Target, chorismate mutase domain-containing protein: MRLDEIQSKTPVSDITKDIAFDKSLYQKVIKIINKRIKLGDLGAGAAKRSVIKRWKTGDRIAQGYNADLSKINLSISDVLK

Starting antibody Fv, with heavy chain (HC) and light chain (LC) each numbered sequentially: VH: QVQLVQSGAEVKKPGSSVKVSCKASGGTSETDSISWVRQAPGQGLEWMGWIHIYNGNTNYAQKFQGRVIITADESSNTAYMELNSLKSEDTAVYYCAKLIWIDDDDDDDDDLSTETIWGQGTMVTVSS VL: DIVLTQTPLSLPVSLGDQASISCRSSQSLLDDDSLLGLHWYLQKPGQSPKLLIYKISNRASGVPDRFSGSGSGTDFTLKISRVEAEDLGVYFCSQLGYDLEQTFGAGTKLELK

The predicted pose of the binder on its target:
Amino acid sequence: MRLDEIQSKTPVSDITKDIAFDKSLYQKVIKIINKRIKLGDLGAGAAKRSVIKRWKTGDRIAQGYNADLSKINLSISDVLK
Amino acid sequence: QVQLVQSGAEVKKPGSSVKVSCKASGGTSETDSISWVRQAPGQGLEWMGWIHIYNGNTNYAQKFQGRVIITADESSNTAYMELNSLKSEDTAVYYCAKLIWIDDDDDDDDDLSTETIWGQGTMVTVSS
Amino acid sequence: DIVLTQTPLSLPVSLGDQASISCRSSQSLLDDDSLLGLHWYLQKPGQSPKLLIYKISNRASGVPDRFSGSGSGTDFTLKISRVEAEDLGVYFCSQLGYDLEQTFGAGTKLELK
């Protein structure tokens, strides 16, 4: 098995583990989800609800936010661009 | 000024289909969407579905799933609603409505708001 | 699916009266994003519906300040401080779901006694 085949079959590592999830990043996450809602992307509203709930309960762990975004084919990497 | 102009009244026989058009004028946006809502005589409003004009995404009310087809022609900014296998209980005024997003200039974009603009309605009568 | 229940279905008034119309949702609308808040429409005889109140309490453009909306959770209210003849018609509450699906209440007819 070639190395690139191993990498493609390995779960994508969560690069967000090295990112401090602060209010600035939270606001950017909300902005990109709002854009998806306006474009009629199904599931974007549910993702927004989950993101807001994490923030209100004090969750600052980027992995959870990245998981919410992944449900609408986004990642924190997309927000950081 | 955003305006929605619908096609004229139609009389149909049971088992046939109807296709109603809704042309939007007065501006376009990549977030434009058109909802279809009907109202039987003396009755309330019933949502049928919507379409996002630019990307073609649709969402149909479960009651109409399989009978309604909502399409759009983005070049003419026109949406269409086709209802198949018509029955007498489908007699109604059919409205299109455009969702207009109300943007906040604040850097806090966590709130979304909409207003709506409605077409004049299209009477569809189903009788044998 | 969210069900909206309006009361009363008919509300006879005299001009100048205060009017109050209730809408109750089968699920809470205030635990989430304000997009899921409650909206109010007025349909005058022979006309298309017009948006009156969006997101519980915000008046749409051109709506007089005698109209006010309030509510929380599952219970929402539209109030008209002094009814005028132009206010007569059928009032609908409505909500948008997470995928922009829409639900309407059955309507409340505001009519002269």
């Amino acid at each position: 098995m070639r190395l690139d085949e191993i990498q493609s079959k390995t779960p994508v590592s969560d690069i967000t583990k090295d990112i401090a999830f602060d209010k600035s990043l939270y606001q950017k996450v909300i902005k990109i989800i709002n854009k998806r809602i306006k474009l009629g992307d199904l599931g974007a509203g549910a993702a927004k609800r989950s993101v807001i709930k994490r923030w209100k309960t004090g969750d600052r762990i980027a992995q959870g936010y990245n998981a919410d975004l992944s449900k609408i084919n986004l990642s924190i990497s997309d927000v950081l661009k | 000024q955003v305006q929605l102009v619908q096609s004229g009244a139609e009389v149909k026989k049971p088992g046939s289909s109807v296709k109603v058009s809704c042309k939007a004028s007065g501006g376009t946006s990549e977030t434009d969407s058109i909802s279809w809502v009907r109202q039987a005589p003396g009755q309330g409003l019933e949502w049928m579905g919507w379409i996002h004009i630019y990307n073609g995404n649709t969402n149909y009310a479960q009651k109409f799933q399989g009978r309604v087809i909502i399409t759009a022609d983005e070049s003419s900014n026109t949406a269409y609603m086709e209802l198949n296998s018509l029955k007498s209980e489908d007699t109604a005024v059919y409205y299109c409505a455009k969702l207009i997003w109300i943007d906040d200039d604040d850097d806090d974009d966590d709130d979304l708001s909409t207003e709506t603009i409605w077409g004049q309605g299209t009477m569809v009568t189903v009788s044998s | 699916d969210i069900v909206l229940t309006q009361t009363p279905l008919s509300l006879p008034v005299s001009l100048g009266d205060q009017a109050s119309i209730s809408c109750r949702s089968s699920q809470s609308l205030l635990d989430d994003d304000s997009l899921l808040g409650l909206h109010w429409y007025l349909q005058k005889p022979g006309q298309s519906p017009k948006l009156l109140i969006y997101k519980i309490s915000n008046r749409a453009s051109g709506v007089p300040d005698r109209f006010s909306g309030s509510g929380s959770g599952t219970d929402f209210t539209l109030k008209i401080s002094r009814v005028e003849a132009e206010d007569l018609g059928v009032y609908f509450c409505s909500q948008l779901g997470y995928d922009l699906e829409q639900t309407f209440g059955a309507g409340t007819k505001l009519e002269l006694k």

All structures here are modeled, so every effect on binding is a prediction, not a measurement.

## Variant 1: HC 57

HC N57 hydrogen-bonds to the backbone of target G40. What does HC N57->T do?

Predicted affinity stays about the same, and the starting design remains the reference for comparison. The threonine gives up the hydrogen bond and rests against target L42, so a nonpolar contact may make up for the polar one.

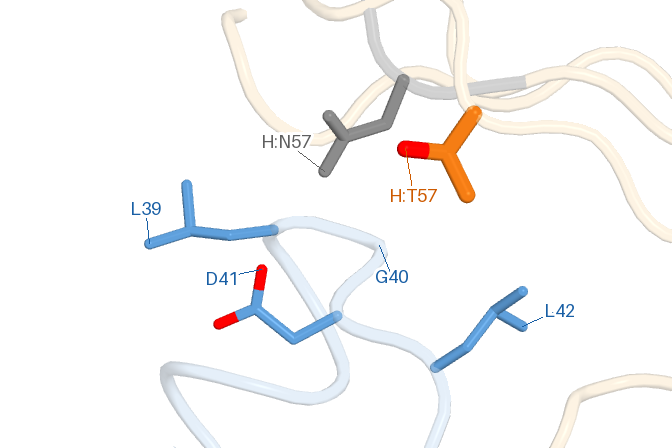
HC N57->T beside target L39, G40, D41 and L42, with the old side chain gray, the new one orange and the target blue. Each close-up shows one of several predicted models, with close polar atoms joined by dashes; some don't hold up in repeat predictions, and the text doesn't count them.

## Variant 2: HC 57 and 112

HC N57 bonds to the target G40 backbone, while HC L112 lies against target N34 and I37. What follows from HC N57->D/L112->A?

Predicted affinity decreases sharply. The modeled complex is too uncertain to show new contacts. Alanine probably fills too little of the leucine's space, and aspartate lacks asparagine's hydrogen-bond donor, but their effects cannot be separated.

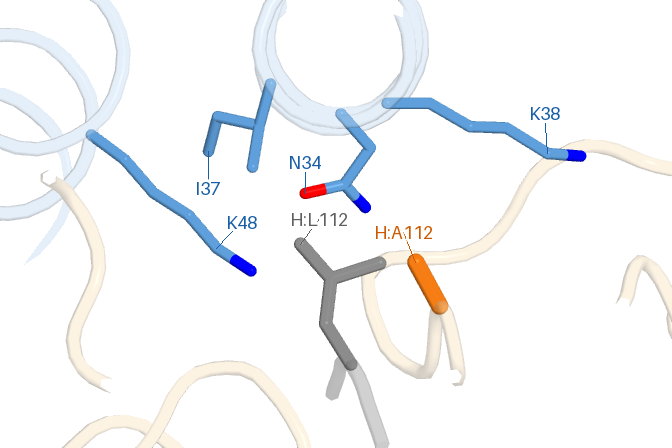
HC L112->A with target N34, I37, K38 and K48.

## Variant 3: HC 31

HC T31 sits against target K38. Does a larger side chain, HC T31->L, make a difference?

There is little change in predicted affinity, so the reference stands. Leucine keeps the contact with target K38 and also reaches L39, but touching more of the target brings no evident benefit here.

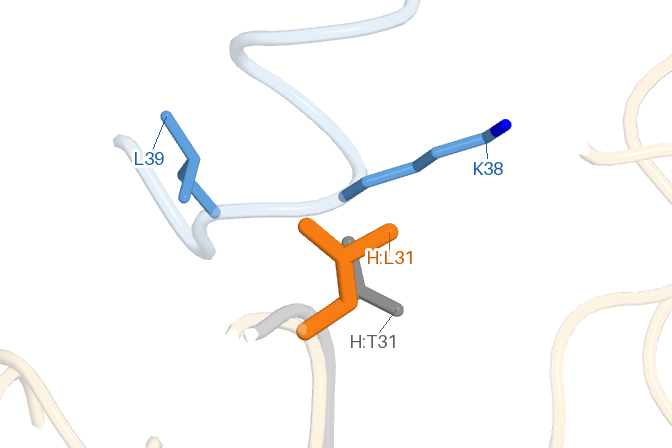
HC T31->L near target K38 and L39.

## Variant 4: HC 114 and LC 98

HC T114 has no stable contact with the target, whereas LC Y98 lies against target G45 and R49. How does HC T114->A/LC Y98->L fare?

Predicted affinity increases, and this variant becomes the reference. HC A114 also makes no lasting contact, and LC L98 covers the same residues as the tyrosine. Elsewhere, HC E30 gains contact with target L39, while LC D99 loses its packing against target L42. These contacts do not clearly explain the gain or show which substitution supplies it.

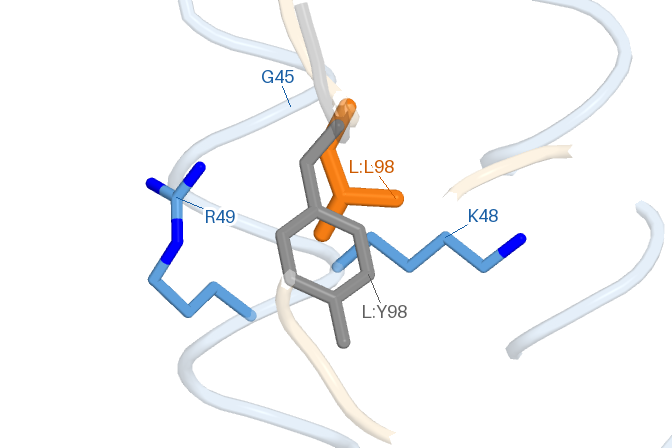
LC Y98->L with target G45, K48 and R49, the old binder overlaid on the new pose.

## Variant 5: HC 31 and 55

HC T31 touches target K38, and HC N55 hydrogen-bonds to the backbone of target L39. What happens with HC T31->S/N55->D?

The pair decreases predicted affinity and is set aside. Serine finds a hydrogen bond to the target K38 backbone, but HC D55 loses the asparagine's bond and sits near target D41. Repulsion between these two acids may contribute to the loss.

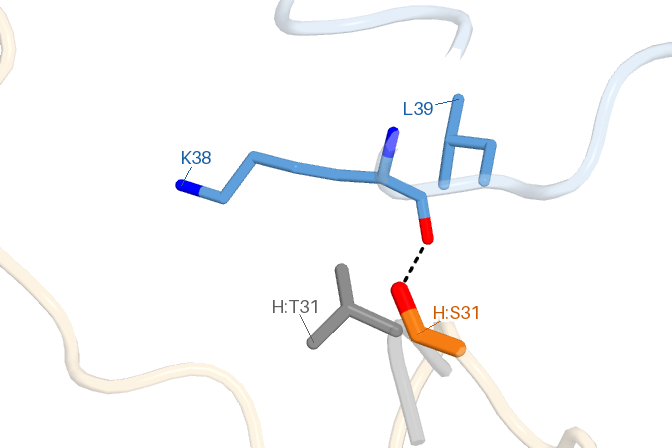
HC T31->S beside target K38 and L39.

## Variant 6: HC 101 and 103

Target K38 meets the ring of HC W101 and forms a salt bridge with HC D103. What is the effect of HC W101->Y/D103->K?

Predicted affinity decreases. The tyrosine still lies against target K38, and LC L100 gains contact with target I37, but HC K103 finds no steady partner. Reversing the charge that paired with a target lysine is a plausible cause, though the smaller ring may also matter.

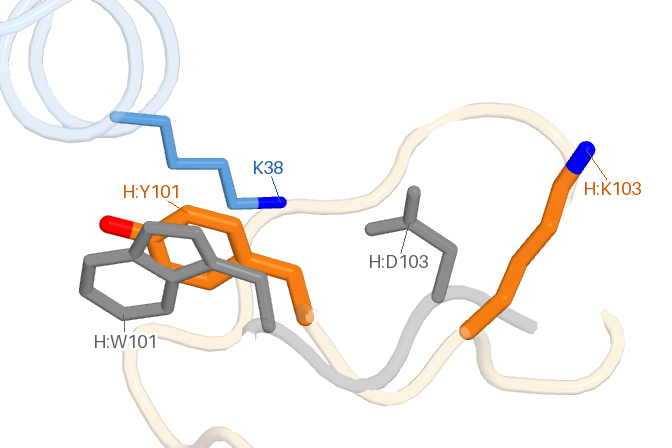
HC W101->Y/D103->K around target K38.

## Variant 7: LC 31

LC D31 makes no consistent contact with the target. Does removing its charge with LC D31->S matter?

Predicted affinity is essentially unchanged, and the reference is kept. The serine only grazes target I52, while LC L100 settles against target I37. This charge seems to contribute little in this setting.

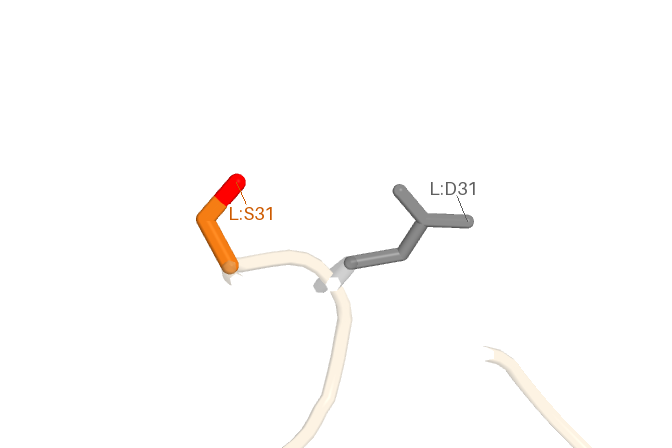
LC D31->S, with the old binder overlaid on the new pose and no target residue near enough to draw.

## Variant 8: HC 31 and 55

In the reference, HC T31 contacts target K38 and HC N55 bonds to the target L39 backbone. What comes of HC T31->N/N55->D?

The result is a large decrease in predicted affinity, with no reliable pose to inspect. Aspartate may again be poorly suited to the region near target D41. Since only HC 31 differs from variant 5, asparagine appears less suitable there than serine, at least alongside HC D55.

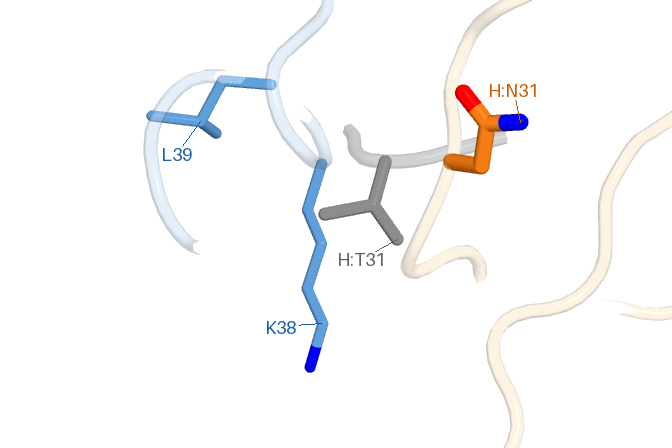
HC T31->N near target K38 and L39.

## Variant 9: HC 55 and 57

HC N55 and N57 bond to the backbones of target L39 and G40 respectively, and HC N57 also touches target L42. How does the design respond to HC N55->D/N57->S?

Its predicted affinity decreases. Neither new side chain keeps a stable target contact. Unlike variant 1, this variant gains no packing in return for lost hydrogen bonding, which probably loosens its hold on the target loop.

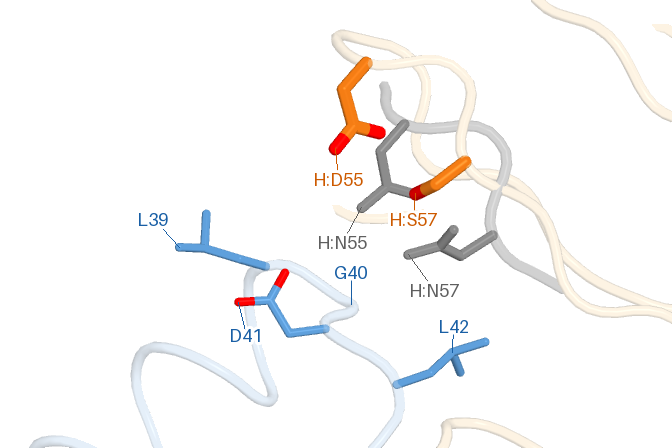
HC N55->D/N57->S with target L39, G40, D41 and L42.

## Variant 10: HC 112 and LC 99

HC L112 now rests against target N34 and K38, while LC D99 only brushes target G45, A46 and R49. What does HC L112->T/LC D99->Q bring?

It brings a decrease in predicted affinity. The glutamine hydrogen-bonds to the target L42 backbone, but the shorter threonine reaches only target K38. The lost packing may outweigh the new bond, although neither substitution is tested alone.

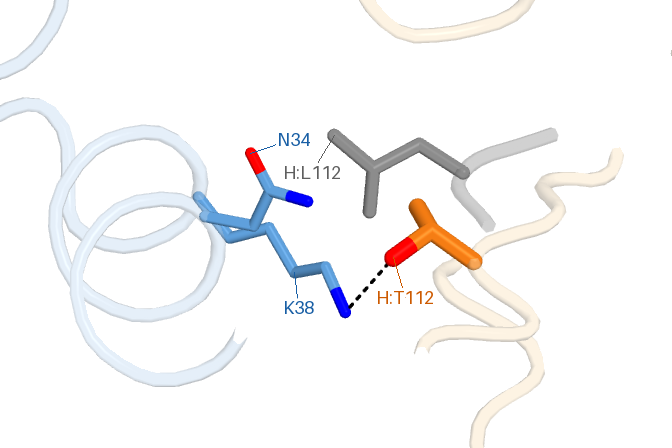
HC L112->T beside target N34 and K38.

## Variant 11: HC 103 and 112

HC D103 pairs with the charge of target K38, and HC L112 contacts target N34 and K38. What if they become HC D103->L/L112->N?

Predicted affinity decreases, and the binder shifts position. HC L103 scarcely reaches target K38, and HC N112 has no lasting contact. HC E30 and W101 lose their packing on target L39 and K38. New contacts, from HC I100 to target K38 and from LC L100 to target I37, apparently do not compensate for the lost salt bridge and packing.

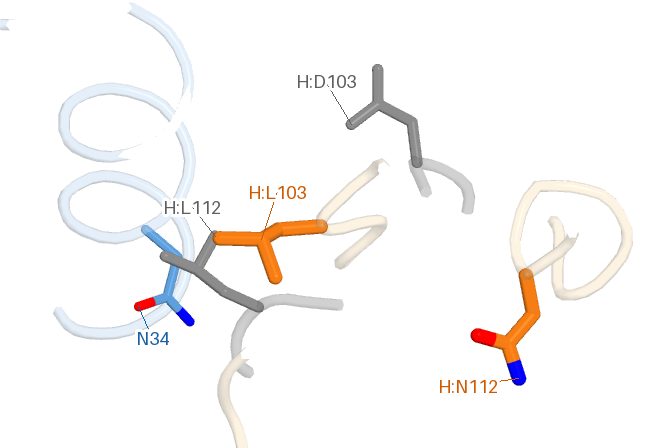
HC D103->L/L112->N with target N34, the old binder overlaid on the new pose.

## Variant 12: LC 35 and 98

LC L35 lies against target I37, and LC L98 against target G45 and R49. Where does LC L35->I/L98->Y, which restores the original tyrosine, leave the design?

Predicted affinity holds roughly level, so the reference stays. Isoleucine loses target I37, while tyrosine spans target G45, K48, R49 and I52. HC H52 and LC D99 gain hydrogen bonds to the backbones of target K38 and G45 respectively. Gains and losses may cancel, leaving no clear preference at LC 98.

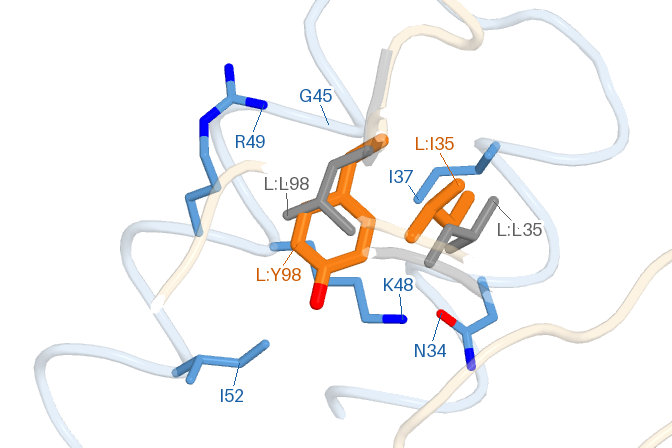
LC L35->I/L98->Y among target N34, I37, G45, K48, R49 and I52.

## Variant 13: HC 108 and 112

The backbone of HC D108 hydrogen-bonds to target K31, and HC L112 sits against target N34 and K38. What results from HC D108->A/L112->F?

Predicted affinity decreases steeply, and the binder cannot be placed with confidence. The rigid ring may fit poorly where leucine sat, and removing an acid near a target lysine may weaken attraction. Both explanations remain tentative.

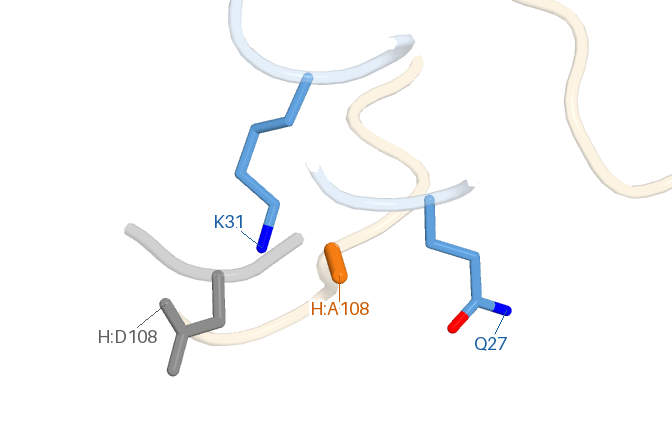
HC D108->A with target Q27 and K31, the variant overlaid on the earlier design's pose.

## Variant 14: LC 100

LC L100 makes only glancing contact with target I37. What does an aromatic ring, LC L100->F, do here?

Predicted affinity increases greatly, making this the new reference. Phenylalanine packs against target I37, probably because its larger nonpolar surface fills space that leucine left open. The rest of the interface adjusts too: HC H52 bonds to the target K38 backbone, HC D110 contacts target K31, and the LC D32 backbone bonds to target R49. As the only substitution, LC L100->F takes the credit.

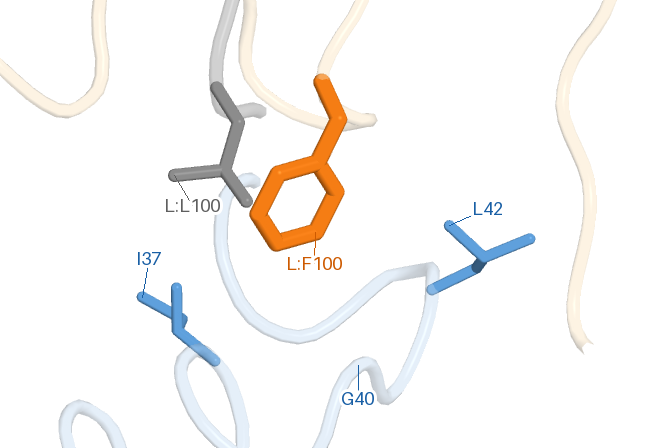
LC L100->F beside target I37, G40 and L42.

## Variant 15: LC 99 and 102

LC D99 now touches target L42 and bonds to the target G43 backbone, while LC Q102 has no steady target contact. How does LC D99->Y/Q102->L compare?

Predicted affinity increases, and both substitutions enter the reference. Tyrosine keeps the contact with target L42 without the hydrogen bond, and LC L102 still finds no stable partner. HC W101 gains target I37 and LC F100 gains target G40, while HC D110 loses contacts with target K31 and N34. Better nonpolar packing may explain the gain, but neither substitution is isolated.

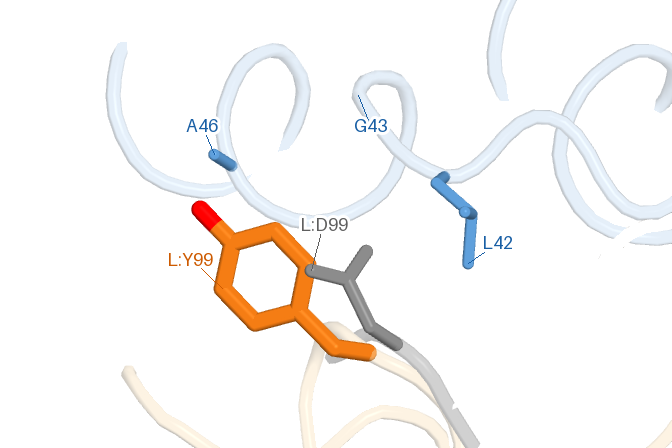
LC D99->Y near target L42, G43 and A46.

## Variant 16: LC 35 and 99

LC L35 contacts target I37, and LC Y99 contacts target L42. What happens with LC L35->D/Y99->V?

A large decrease in predicted affinity leaves the reference in place. Valine still meets target L42, but aspartate leaves target I37 and only skims K48. Although LC L98 gains target K48, HC W50 loses target G40, and target R49 loses its hydrogen bond with LC D32 and salt bridge with LC D33. Placing a charge by a nonpolar patch is a likely cause, though losing the ring may add to it.

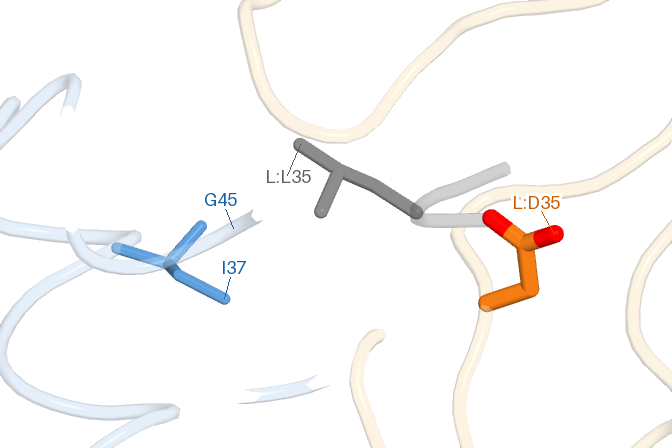
LC L35->D with target I37 and G45.

## What this target wants

The best design is variant 15, which carries HC T114->A and LC Y98->L/D99->Y/L100->F/Q102->L. Its predicted affinity is far above that of the start, and its interface is modeled with confidence.

Its sequence: VH: QVQLVQSGAEVKKPGSSVKVSCKASGGTSETDSISWVRQAPGQGLEWMGWIHIYNGNTNYAQKFQGRVIITADESSNTAYMELNSLKSEDTAVYYCAKLIWIDDDDDDDDDLSAETIWGQGTMVTVSS VL: DIVLTQTPLSLPVSLGDQASISCRSSQSLLDDDSLLGLHWYLQKPGQSPKLLIYKISNRASGVPDRFSGSGSGTDFTLKISRVEAEDLGVYFCSQLGLYFELTFGAGTKLELK

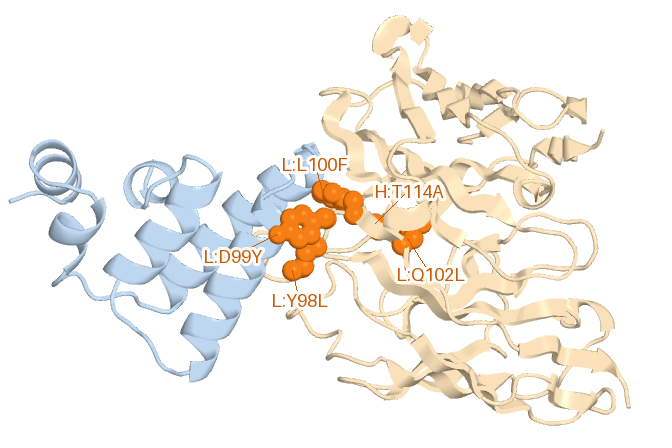
The final complex, with the target pale blue, the binder pale orange and side chains that differ from the start as orange spheres.

The predictions favor large nonpolar side chains over target I37, G40 and L42. The clearest case is LC F100, which shares this patch with LC L35 and Y99 and with HC W50, W101 and L112. Bulk is not enough everywhere: leucine at HC 31 adds contact without improving predicted affinity.

Along the target backbone from K38 to G40, the models favor hydrogen-bonding side chains, namely HC H52, N55 and N57, with threonine tolerated at HC 57. Basic target residues suit acidic partners, as LC D33 pairs with target R49 and LC D32 with target K56. Keeping HC D103 also looks prudent, although its salt bridge is not among the final contacts.

The predictions disfavor aspartate at HC 55, HC 57 or LC 35, and every tested replacement of HC L112, whether small, polar or aromatic. These warnings all come from paired substitutions, so they are less certain than the case for phenylalanine at LC 100.